The target is a KMT5A-like N-lysine methyltransferase from oysters (Ostreidae), or possibly one domain of it: MASLSRGKRMLKASLIDRGDCKKSRLSPDAEAKIFCEAGLDKDGFDVKYLSDYKGFGVISTTVHASGDFLLQYAGETLNGQDGEERLKRTTENKIFFYRYKGKELCIDAEGVNDHICQFVNDGKDDANSTMKLKVYNGREYLCLFAKRDIVAGEEILYDYGCDGKNLWWRSKFLLMWILTRLVCQITPQVLILNRMKSMCQNRLKSRPIPLCKRRET

The starting design is a 67-residue minibinder: MTRMQRLVQRIARLHTRLFNVLMRAEARHDRGDLSFDPAAMRRADRLIARIIALIAELQEENRRAQQ

Predicted structure:
């Protein structure tokens, strides 16, 4: 039987003991730290099949206040390039891209069976939660926090991008460079165009885009 | 100033605004706010569309100048 089940019970009992005293209630960040470092999800969520269109989703079974910690996005940490290669071979995206210490990284939740955040759906304008990067004891974690009060029975929803696959501003920087080059080809005015070129080149040089490598072949 | 020069100056102003929108989005992410901001992305797309339209005008003006 699962040692994970035992760990979850121990953590739950600790929180229940503190719940008897309102002043000892953990802050959202302190609660997130405990669960992230333990490698466990907290109780209060169900994974349910919602429809053929949406597939699975995460339903809250408890009440959450604005700012509350909800779930960790757990999985295998990869560099961004390896994540991009995996996306080419799959139609189901369980990969979340982020930056930490100047590096582009991602978490791949494929095959994860002891965490549920990868089942949280995109809420667009109706999102009730937000993903934040947290650092605990020198290690980064992706943590979902409530943006507003959430009632029992409500689906947990966060904002996806055009999604974390390419970090939407990255492709726009590339397009901006392309447009700058078109202007330079039409009219070689030196001063203004040199500034435009420099801005784009400095950004792209300092933060290379993995898709640039594929387009250059 | 010529019409081509005025078009380039308009493009340069929009280019600076677009760059700042993109840099702000990236900086928010670097501070740990990983949420998607569709309003910011739509603003960037509107600026891009305006720049593309001005480039089309610049291309036509250049064609006329070359006969």
């Amino acid at each position: 039987m699962a040692s994970l089940s035992r760990g979850k019970r121990m953590l739950k009992a600790s929180l229940i003991d503190r719940g008897d005293c309102k002043k000892s209630r953990l802050s959202p960040d302190a609660e997130a730290k405990i669960f992230c470092e333990a490698g466990l999800d907290k109780d209060g969520f169900d994974v349910k099949y919602l429809s053929d269109y949406k597939g699975f989703g995460v339903i809250s079974t408890t009440v959450h206040a604005s700012g509350d910690f909800l779930l960790q996005y757990a999985g295998e940490t990869l560099n961004g390039q390896d994540g991009e290669e995996r996306l080419k071979r799959t139609t189901e995206n369980k990969i979340f891209f982020y930056r930490y210490k100047g590096k582009e990284l991602c978490i791949d939740a494929e095959g994860v069976n002891d965490h549920i955040c990868q089942f949280v759906n995109d809420g667009k304008d109706d999102a009730n939660s937000t993903m934040k990067l947290k650092v605990y004891n020198g290690r980064e974690y992706l943590c979902l926090f409530a943006k507003r009060d959430i009632v029992a029975g409500e689906e947990i929803l966060y904002d996806y991008g055009c999604d974390g696959k390419n970090l939407w501003w990255r492709s726009k920087f590339l397009l901006m460079w392309i447009l700058t080059r078109l202007v330079c080809q039409i009219t070689p005015q030196v001063l203004i165009l040199n500034r435009m070129k420099s801005m784009c080149q400095n950004r792209l040089k300092s933060r290379p885009i993995p898709l640039c490598k594929r387009r250059e072949t | 100033m010529t019409r081509m020069q005025r078009l380039v100056q308009r493009i340069a102003r929009l280019h600076t605004r677009l760059f700042n929108v993109l840099m702000r989005a990236e900086a928010r992410h670097d501070r740990g706010d990983l949420s998607f901001d569709p309003a910011a992305m739509r603003r960037a797309d509107r600026l891009i569309a305006r720049i593309i339209a001005l480039i089309a005008e610049l291309q036509e003006e250049n064609r006329r100048a070359q006969q």

The binder consists of two helices joined by a loop. The helices lie along a largely hydrophobic, helical stretch of the target from Trp168 to Ile186, while the loop runs beside the target's strand at Met131 to Leu133. The target's Arg99, Lys172 and Arg203 offer positive charges.

All structures and effects on binding here come from computational prediction, and none has been measured. Each trial alters the baseline, the best design so far. Substituted residues always belong to the binder, and the residues they contact to the target.

## Trial 1: positions 19 and 32

Leucine goes in place of both Phe19, which rests against the target's Phe173, Met176, Met199 and Arg203, and Gly32, whose backbone hydrogen-bonds to Leu133. The binder is predicted to hold on far more loosely than the baseline. No reliable bound structure emerges, so contacts cannot show which substitution is responsible.

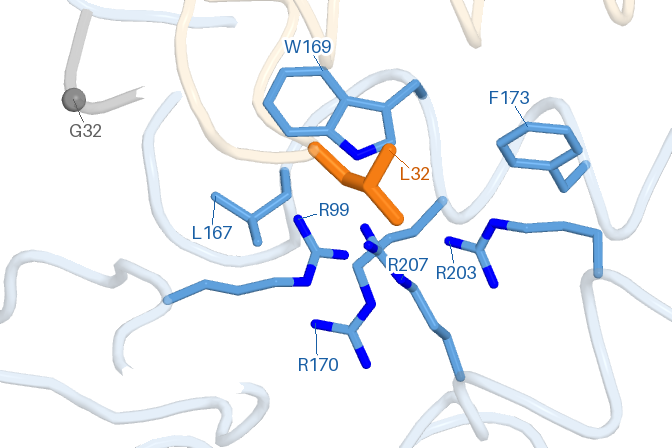
Leucine in place of Gly32, overlaid on the baseline pose near Arg99, Leu167 and Trp169, with the old side chain gray, the new one orange and target residues blue. The close-ups each come from a single predicted structure, whose polar contacts are dashed; only those that persist from model to model count as bonds in the text.

## Trial 2: positions 29 and 48

This variant has phenylalanine in place of His29 and valine in place of Ile48. The histidine touches Tyr98, Leu167 and Trp169 and hydrogen-bonds to the Arg99 backbone; the isoleucine meets Lys172 and Leu175. Predicted binding is on par with the baseline. Phe29 gives up the hydrogen bond but reaches Phe97, perhaps in compensation, while the shorter Val48 keeps only Leu175.

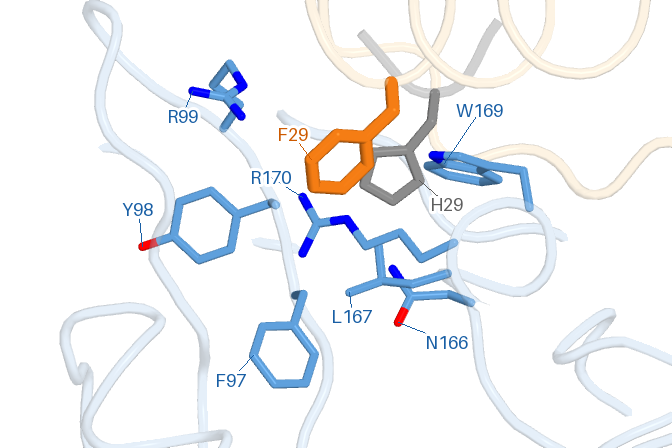
Phenylalanine in place of His29, beside the target's Phe97, Tyr98, Arg99 and Trp169.

## Trial 3: positions 11 and 37

Glutamate goes in place of Ile11, which lies against the target's Val183, and alanine in place of Asp37, which grazes Trp168. The variant is predicted to underperform the baseline by a wide margin, and its placement is uncertain. A charge facing hydrophobic Val183 is a plausible cost, though losing Asp37 may also matter.

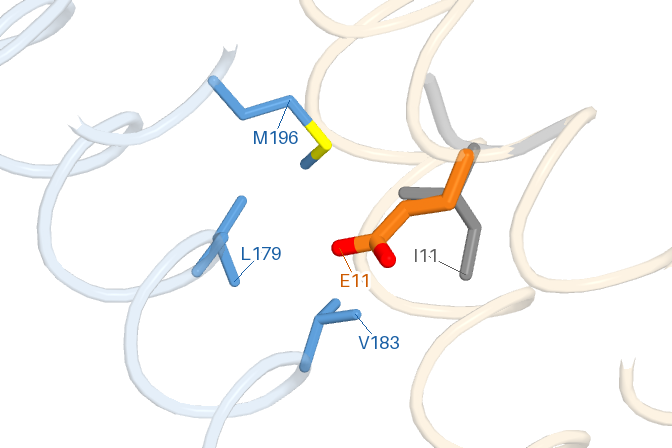
Glutamate in place of Ile11, overlaid on the baseline pose near the target's Leu179, Val183 and Met196.

## Trial 4: positions 32 and 62

Glutamate goes in place of Gly32, the backbone partner of Leu133, and alanine in place of Asn62, which touches Ile186. Computed affinity holds steady. Glu32 finds no lasting partner and Ala62 scarcely reaches Ile186, suggesting that neither original contact is essential.

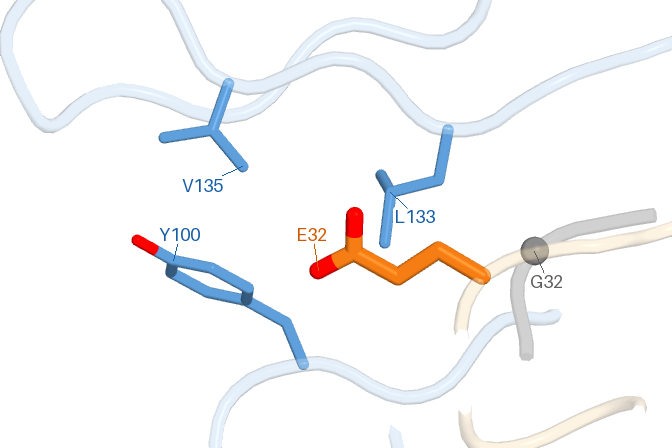
Glutamate in place of Gly32, near the target's Tyr100, Leu133 and Val135.

## Trial 5: positions 19 and 34

The variant has methionine in place of Phe19, beside Phe173 and Met199, and lysine in place of Leu34, which nestles against Phe96 and Met131 to Leu133 and pairs with the Met131 backbone. Modelled binding stays put. Met19 preserves most of the hydrophobic contact. Lys34 leaves the strand to hydrogen-bond with Asn121, so the loop appears able to settle elsewhere.

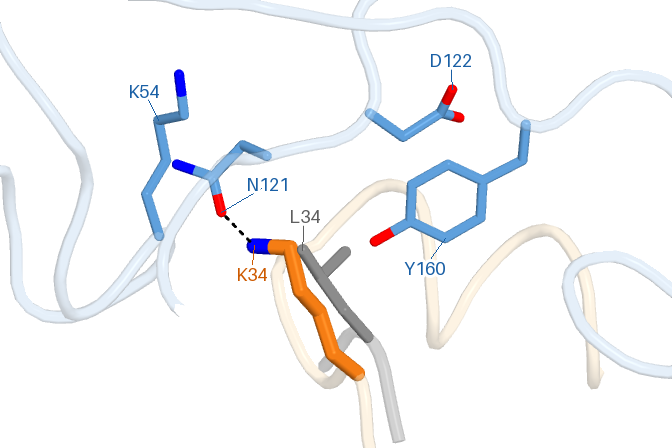
Lysine in place of Leu34, with the old binder overlaid on the new pose, near the target's Asn121, Asp122 and Tyr160.

## Trial 6: positions 34 and 35

Glutamate goes in place of the strand-facing Leu34, and alanine in place of Ser35, which brushes Thr130 and Met131. The predicted result is that binding holds steady. Glu34 only skims Asn166, but Ala35 touches Trp169 and its backbone hydrogen-bonds to Trp168, possibly offsetting the lost strand contacts.

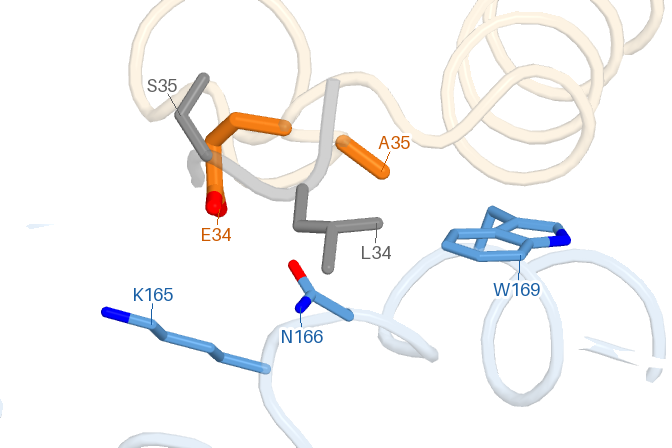
Glutamate in place of Leu34 and alanine in place of Ser35, with the old binder overlaid on the new pose, near the target's Lys165, Asn166 and Trp169.

## Trial 7: positions 36 and 41

Tyrosine goes in place of Phe36, which touches Tyr160, Gly161 and Trp168, and phenylalanine in place of Met41, which touches Trp168 and Lys172. The binder is expected to hold on about as tightly as the baseline. Both rings keep the old partners and add Cys162, suggesting room for bulk but little reward for it.

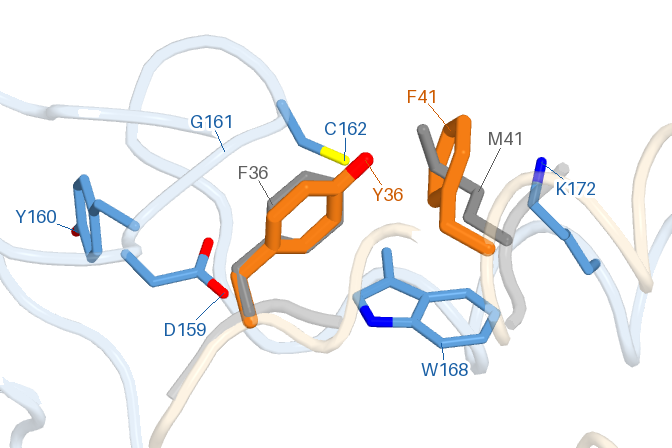
Tyrosine in place of Phe36 and phenylalanine in place of Met41, around the target's Tyr160, Cys162, Trp168 and Lys172.

## Trial 8: positions 34 and 52

This variant has phenylalanine in place of Leu34, against Phe96 and the Met131 strand, and histidine in place of Ile52, against Leu179. Computed binding is level with the baseline. Phe34 extends to Tyr98 and Leu142, and His52 retains Leu179. The binder's His29 meanwhile loses its hydrogen bond to Arg99, which may cancel any gain.

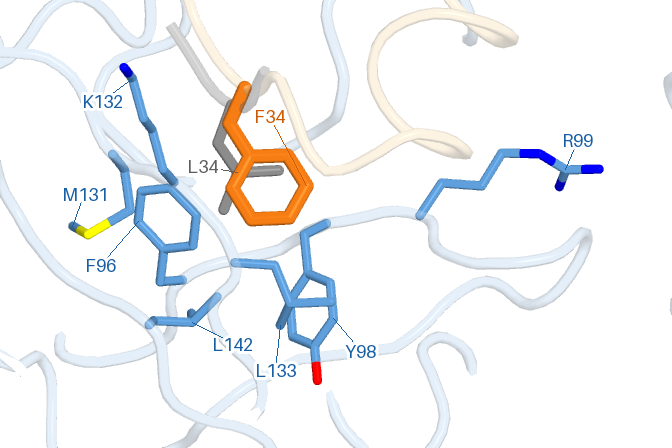
Phenylalanine in place of Leu34, among the target's Phe96, Tyr98, Leu133 and Leu142.

## Trial 9: positions 36 and 56

Histidine goes in place of Phe36, next to Tyr160, Gly161 and Trp168, and arginine in place of Ala56, which has no consistent partner. The variant is predicted to match the baseline. His36 stays against Tyr160 and hydrogen-bonds to its backbone, so a polar ring seems to serve too. Arg56 remains unengaged.

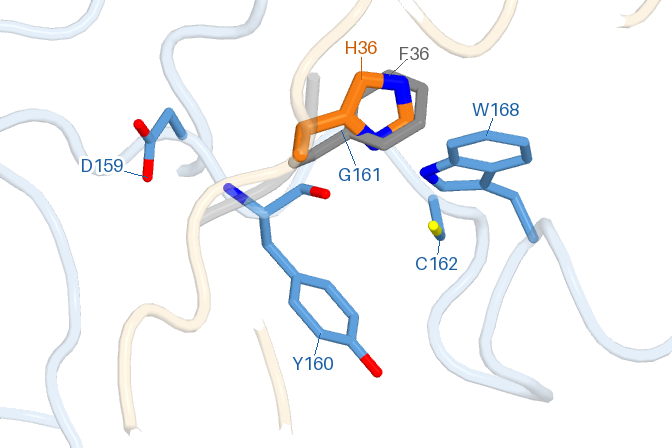
Histidine in place of Phe36, beside the target's Asp159, Tyr160, Gly161 and Trp168.

## Trial 10: positions 18 and 35

Alanine goes in place of Leu18, which touches Met176, and glycine in place of Ser35, which brushes Thr130 and Met131. Predicted affinity rises, and this variant becomes the baseline. Ala18 still meets Met176, and Gly35 also grazes Asp159. Elsewhere, the binder's Ala12 gains Ile192 and its Asp33 forms a salt bridge with Lys132. Smaller residues may let helix and loop seat better, though neither substitution is tested alone.

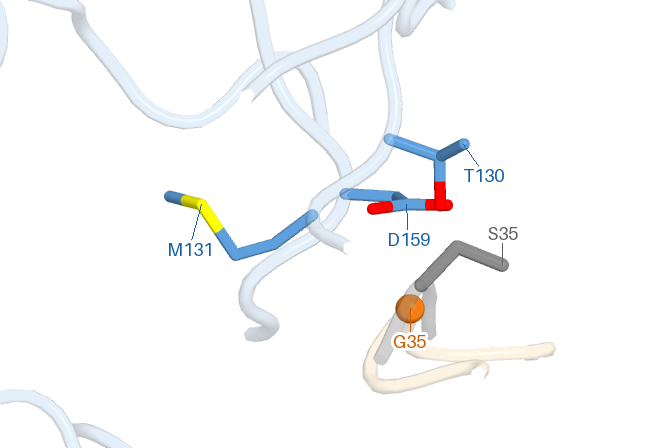
Glycine in place of Ser35, near the target's Thr130, Met131 and Asp159.

## Trial 11: positions 19 and 37

Leucine goes in place of Phe19, now touching Phe173, Met199, Cys200 and Arg203, and valine in place of Asp37, at the edge of Trp168. Modelled binding goes down sharply. Leu19 keeps hydrophobic partners and Val37 grazes Trp169, but the binder shifts, pulling its Leu22 off both tryptophans. Leucine at 19 and removal of Asp37 have each accompanied an earlier large loss, so either could be responsible.

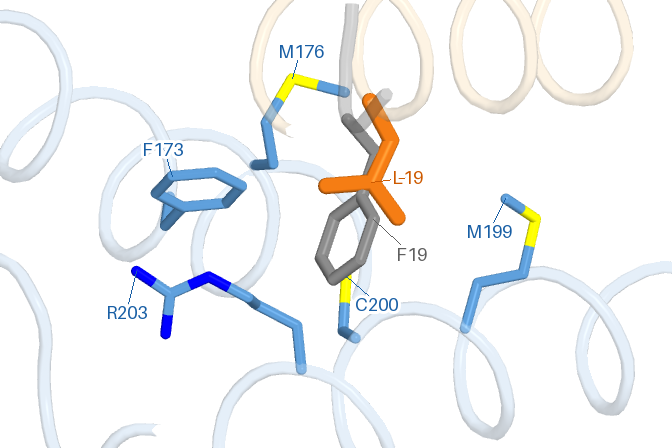
Leucine in place of Phe19, among the target's Phe173, Met176, Met199 and Cys200.

## Trial 12: positions 15 and 26

The variant has arginine in place of His15 and lysine in place of Glu26. The histidine sits between Met176 and Met196 and hydrogen-bonds to Thr180; the glutamate forms salt bridges with Arg99 and Arg203. The prediction is that binding deteriorates. Arg15 touches Met176 and Met199 without the hydrogen bond, and Lys26 lies against Trp169 and Phe173 without the salt bridges. Losing these polar links and adding positive charge near the target's arginines probably explains the decline.

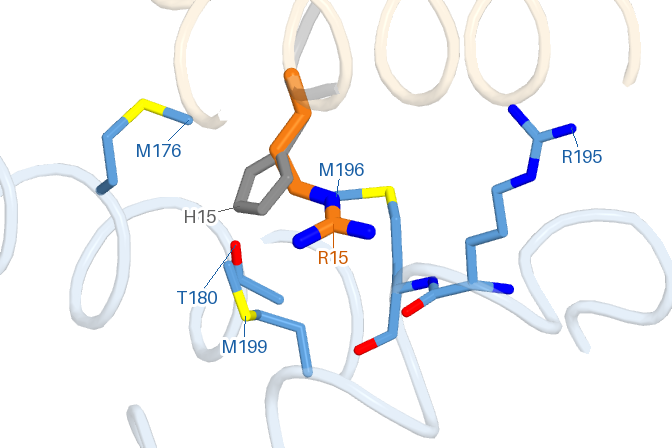
Arginine in place of His15, with the old binder overlaid on the new pose, near the target's Met176, Thr180, Met196 and Met199.

## Trial 13: positions 40 and 42

Asparagine goes in place of Ala40, which touches Trp168, and tyrosine in place of Arg42, which pairs with Asp125. The predicted grip is about as tight as the baseline's. Asn40 makes only glancing contact and Tyr42 nothing persistent, so the salt bridge appears dispensable.

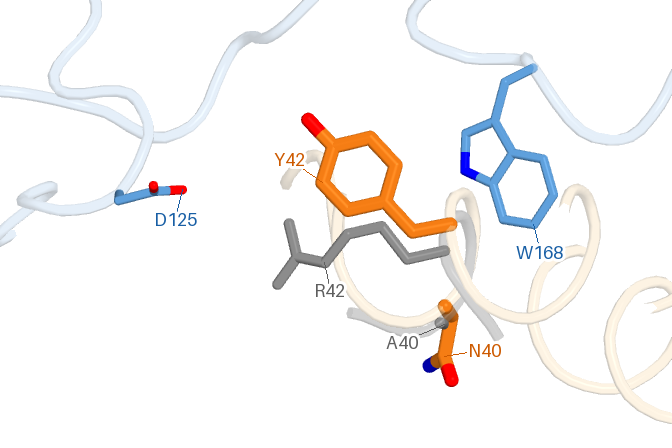
Asparagine in place of Ala40 and tyrosine in place of Arg42, with the target's Asp125 and Trp168.

## Trial 14: positions 25 and 59

Aspartate goes in place of Ala25, which lies against Trp168 and Trp169, and methionine in place of Gln59, which meets Ile186. Computed binding is better than the baseline's, and both substitutions are carried forward. Asp25 keeps both tryptophans and adds a hydrogen bond to Trp168, while Met59 gives Ile186 a more hydrophobic neighbor. Either could supply the gain.

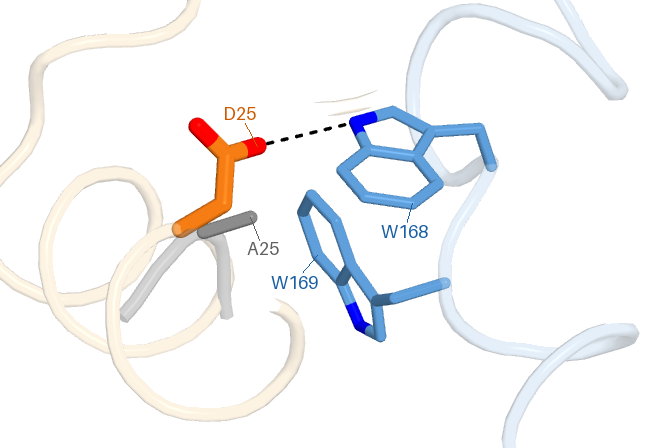
Aspartate in place of Ala25, beside the target's Trp168 and Trp169.

## Trial 15: positions 19 and 55

Serine goes in place of Phe19, which touches Phe173, Met199, Cys200 and Arg203, and leucine in place of Ile55, which touches Leu179, Leu182 and Val183. The variant is predicted to outperform the baseline and replaces it. Ser19 keeps only Met199, and Leu55 lets go of Leu179, so local contacts do not explain the gain. The first helix may seat differently, since the binder's Gln5 and Val8 now reach Gln189.

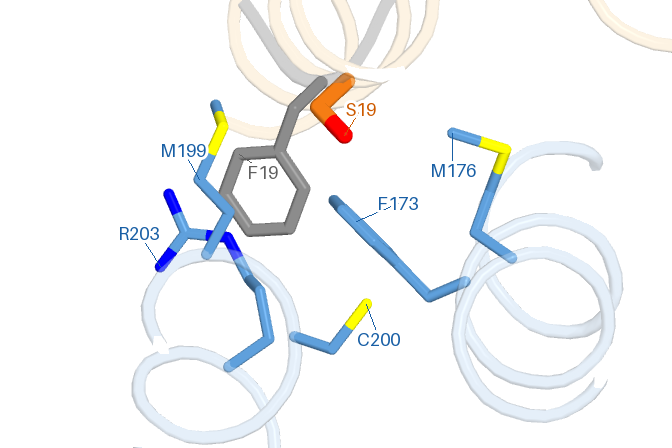
Serine in place of Phe19, near the target's Phe173, Met199 and Arg203.

## Trial 16: positions 8 and 45

Leucine goes in place of Val8, which fits among Val183, Thr187, Gln189 and Ile192, and serine in place of Asp45, which forms a salt bridge with Lys172. Predicted affinity falls steeply. Leu8 touches only Thr187 and Val190, Ser45 hardly reaches Lys172, and the binder's Thr16 and Ser19 leave Met199. The longer leucine may pry the helix away, but the lost charge pair could matter as much.

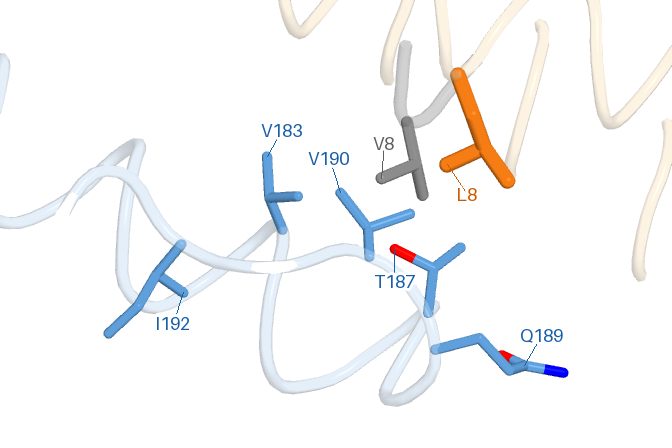
Leucine in place of Val8, near the target's Val183, Thr187, Val190 and Ile192.

## The resulting design

The best design comes from trial 15 and is predicted to bind far better than the start, with a confidently modelled interface. It carries Ala18, Ser19, Asp25, Gly35, Leu55 and Met59: MTRMQRLVQRIARLHTRASNVLMRDEARHDRGDLGFDPAAMRRADRLIARIIALLAELMEENRRAQQ

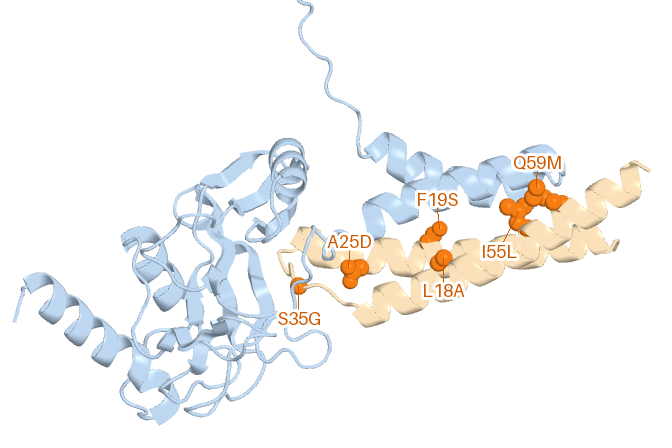
The final complex, with the target pale blue, the binder pale orange and side chains that differ from the start as orange spheres.

## What the target wants

Because every substitution is paired with another, individual preferences remain inferences. The predictions favor hydrophobic binder residues along the target's helical face: Leu22 against Trp168, Trp169 and Phe173, and Val8, Ile11, Leu55 and Met59 around Val183 and Ile186. They also favor matched polar partners, with the binder's His15 at Thr180, Asp25 at Trp168, Glu26 at Arg99 and Arg203, and Asp45 at Lys172.

Extra bulk is not generally rewarded. The best design has small residues at binder positions 18, 19 and 35, while position 34 tolerates charged or aromatic side chains and position 36 accepts each ring tried.

The substitutions to avoid, on these predictions, are those that accompany losses: leucine at binder positions 8, 19 or 32, glutamate at 11, positive charge at 15 and 26, and removal of the aspartate at 37 or 45.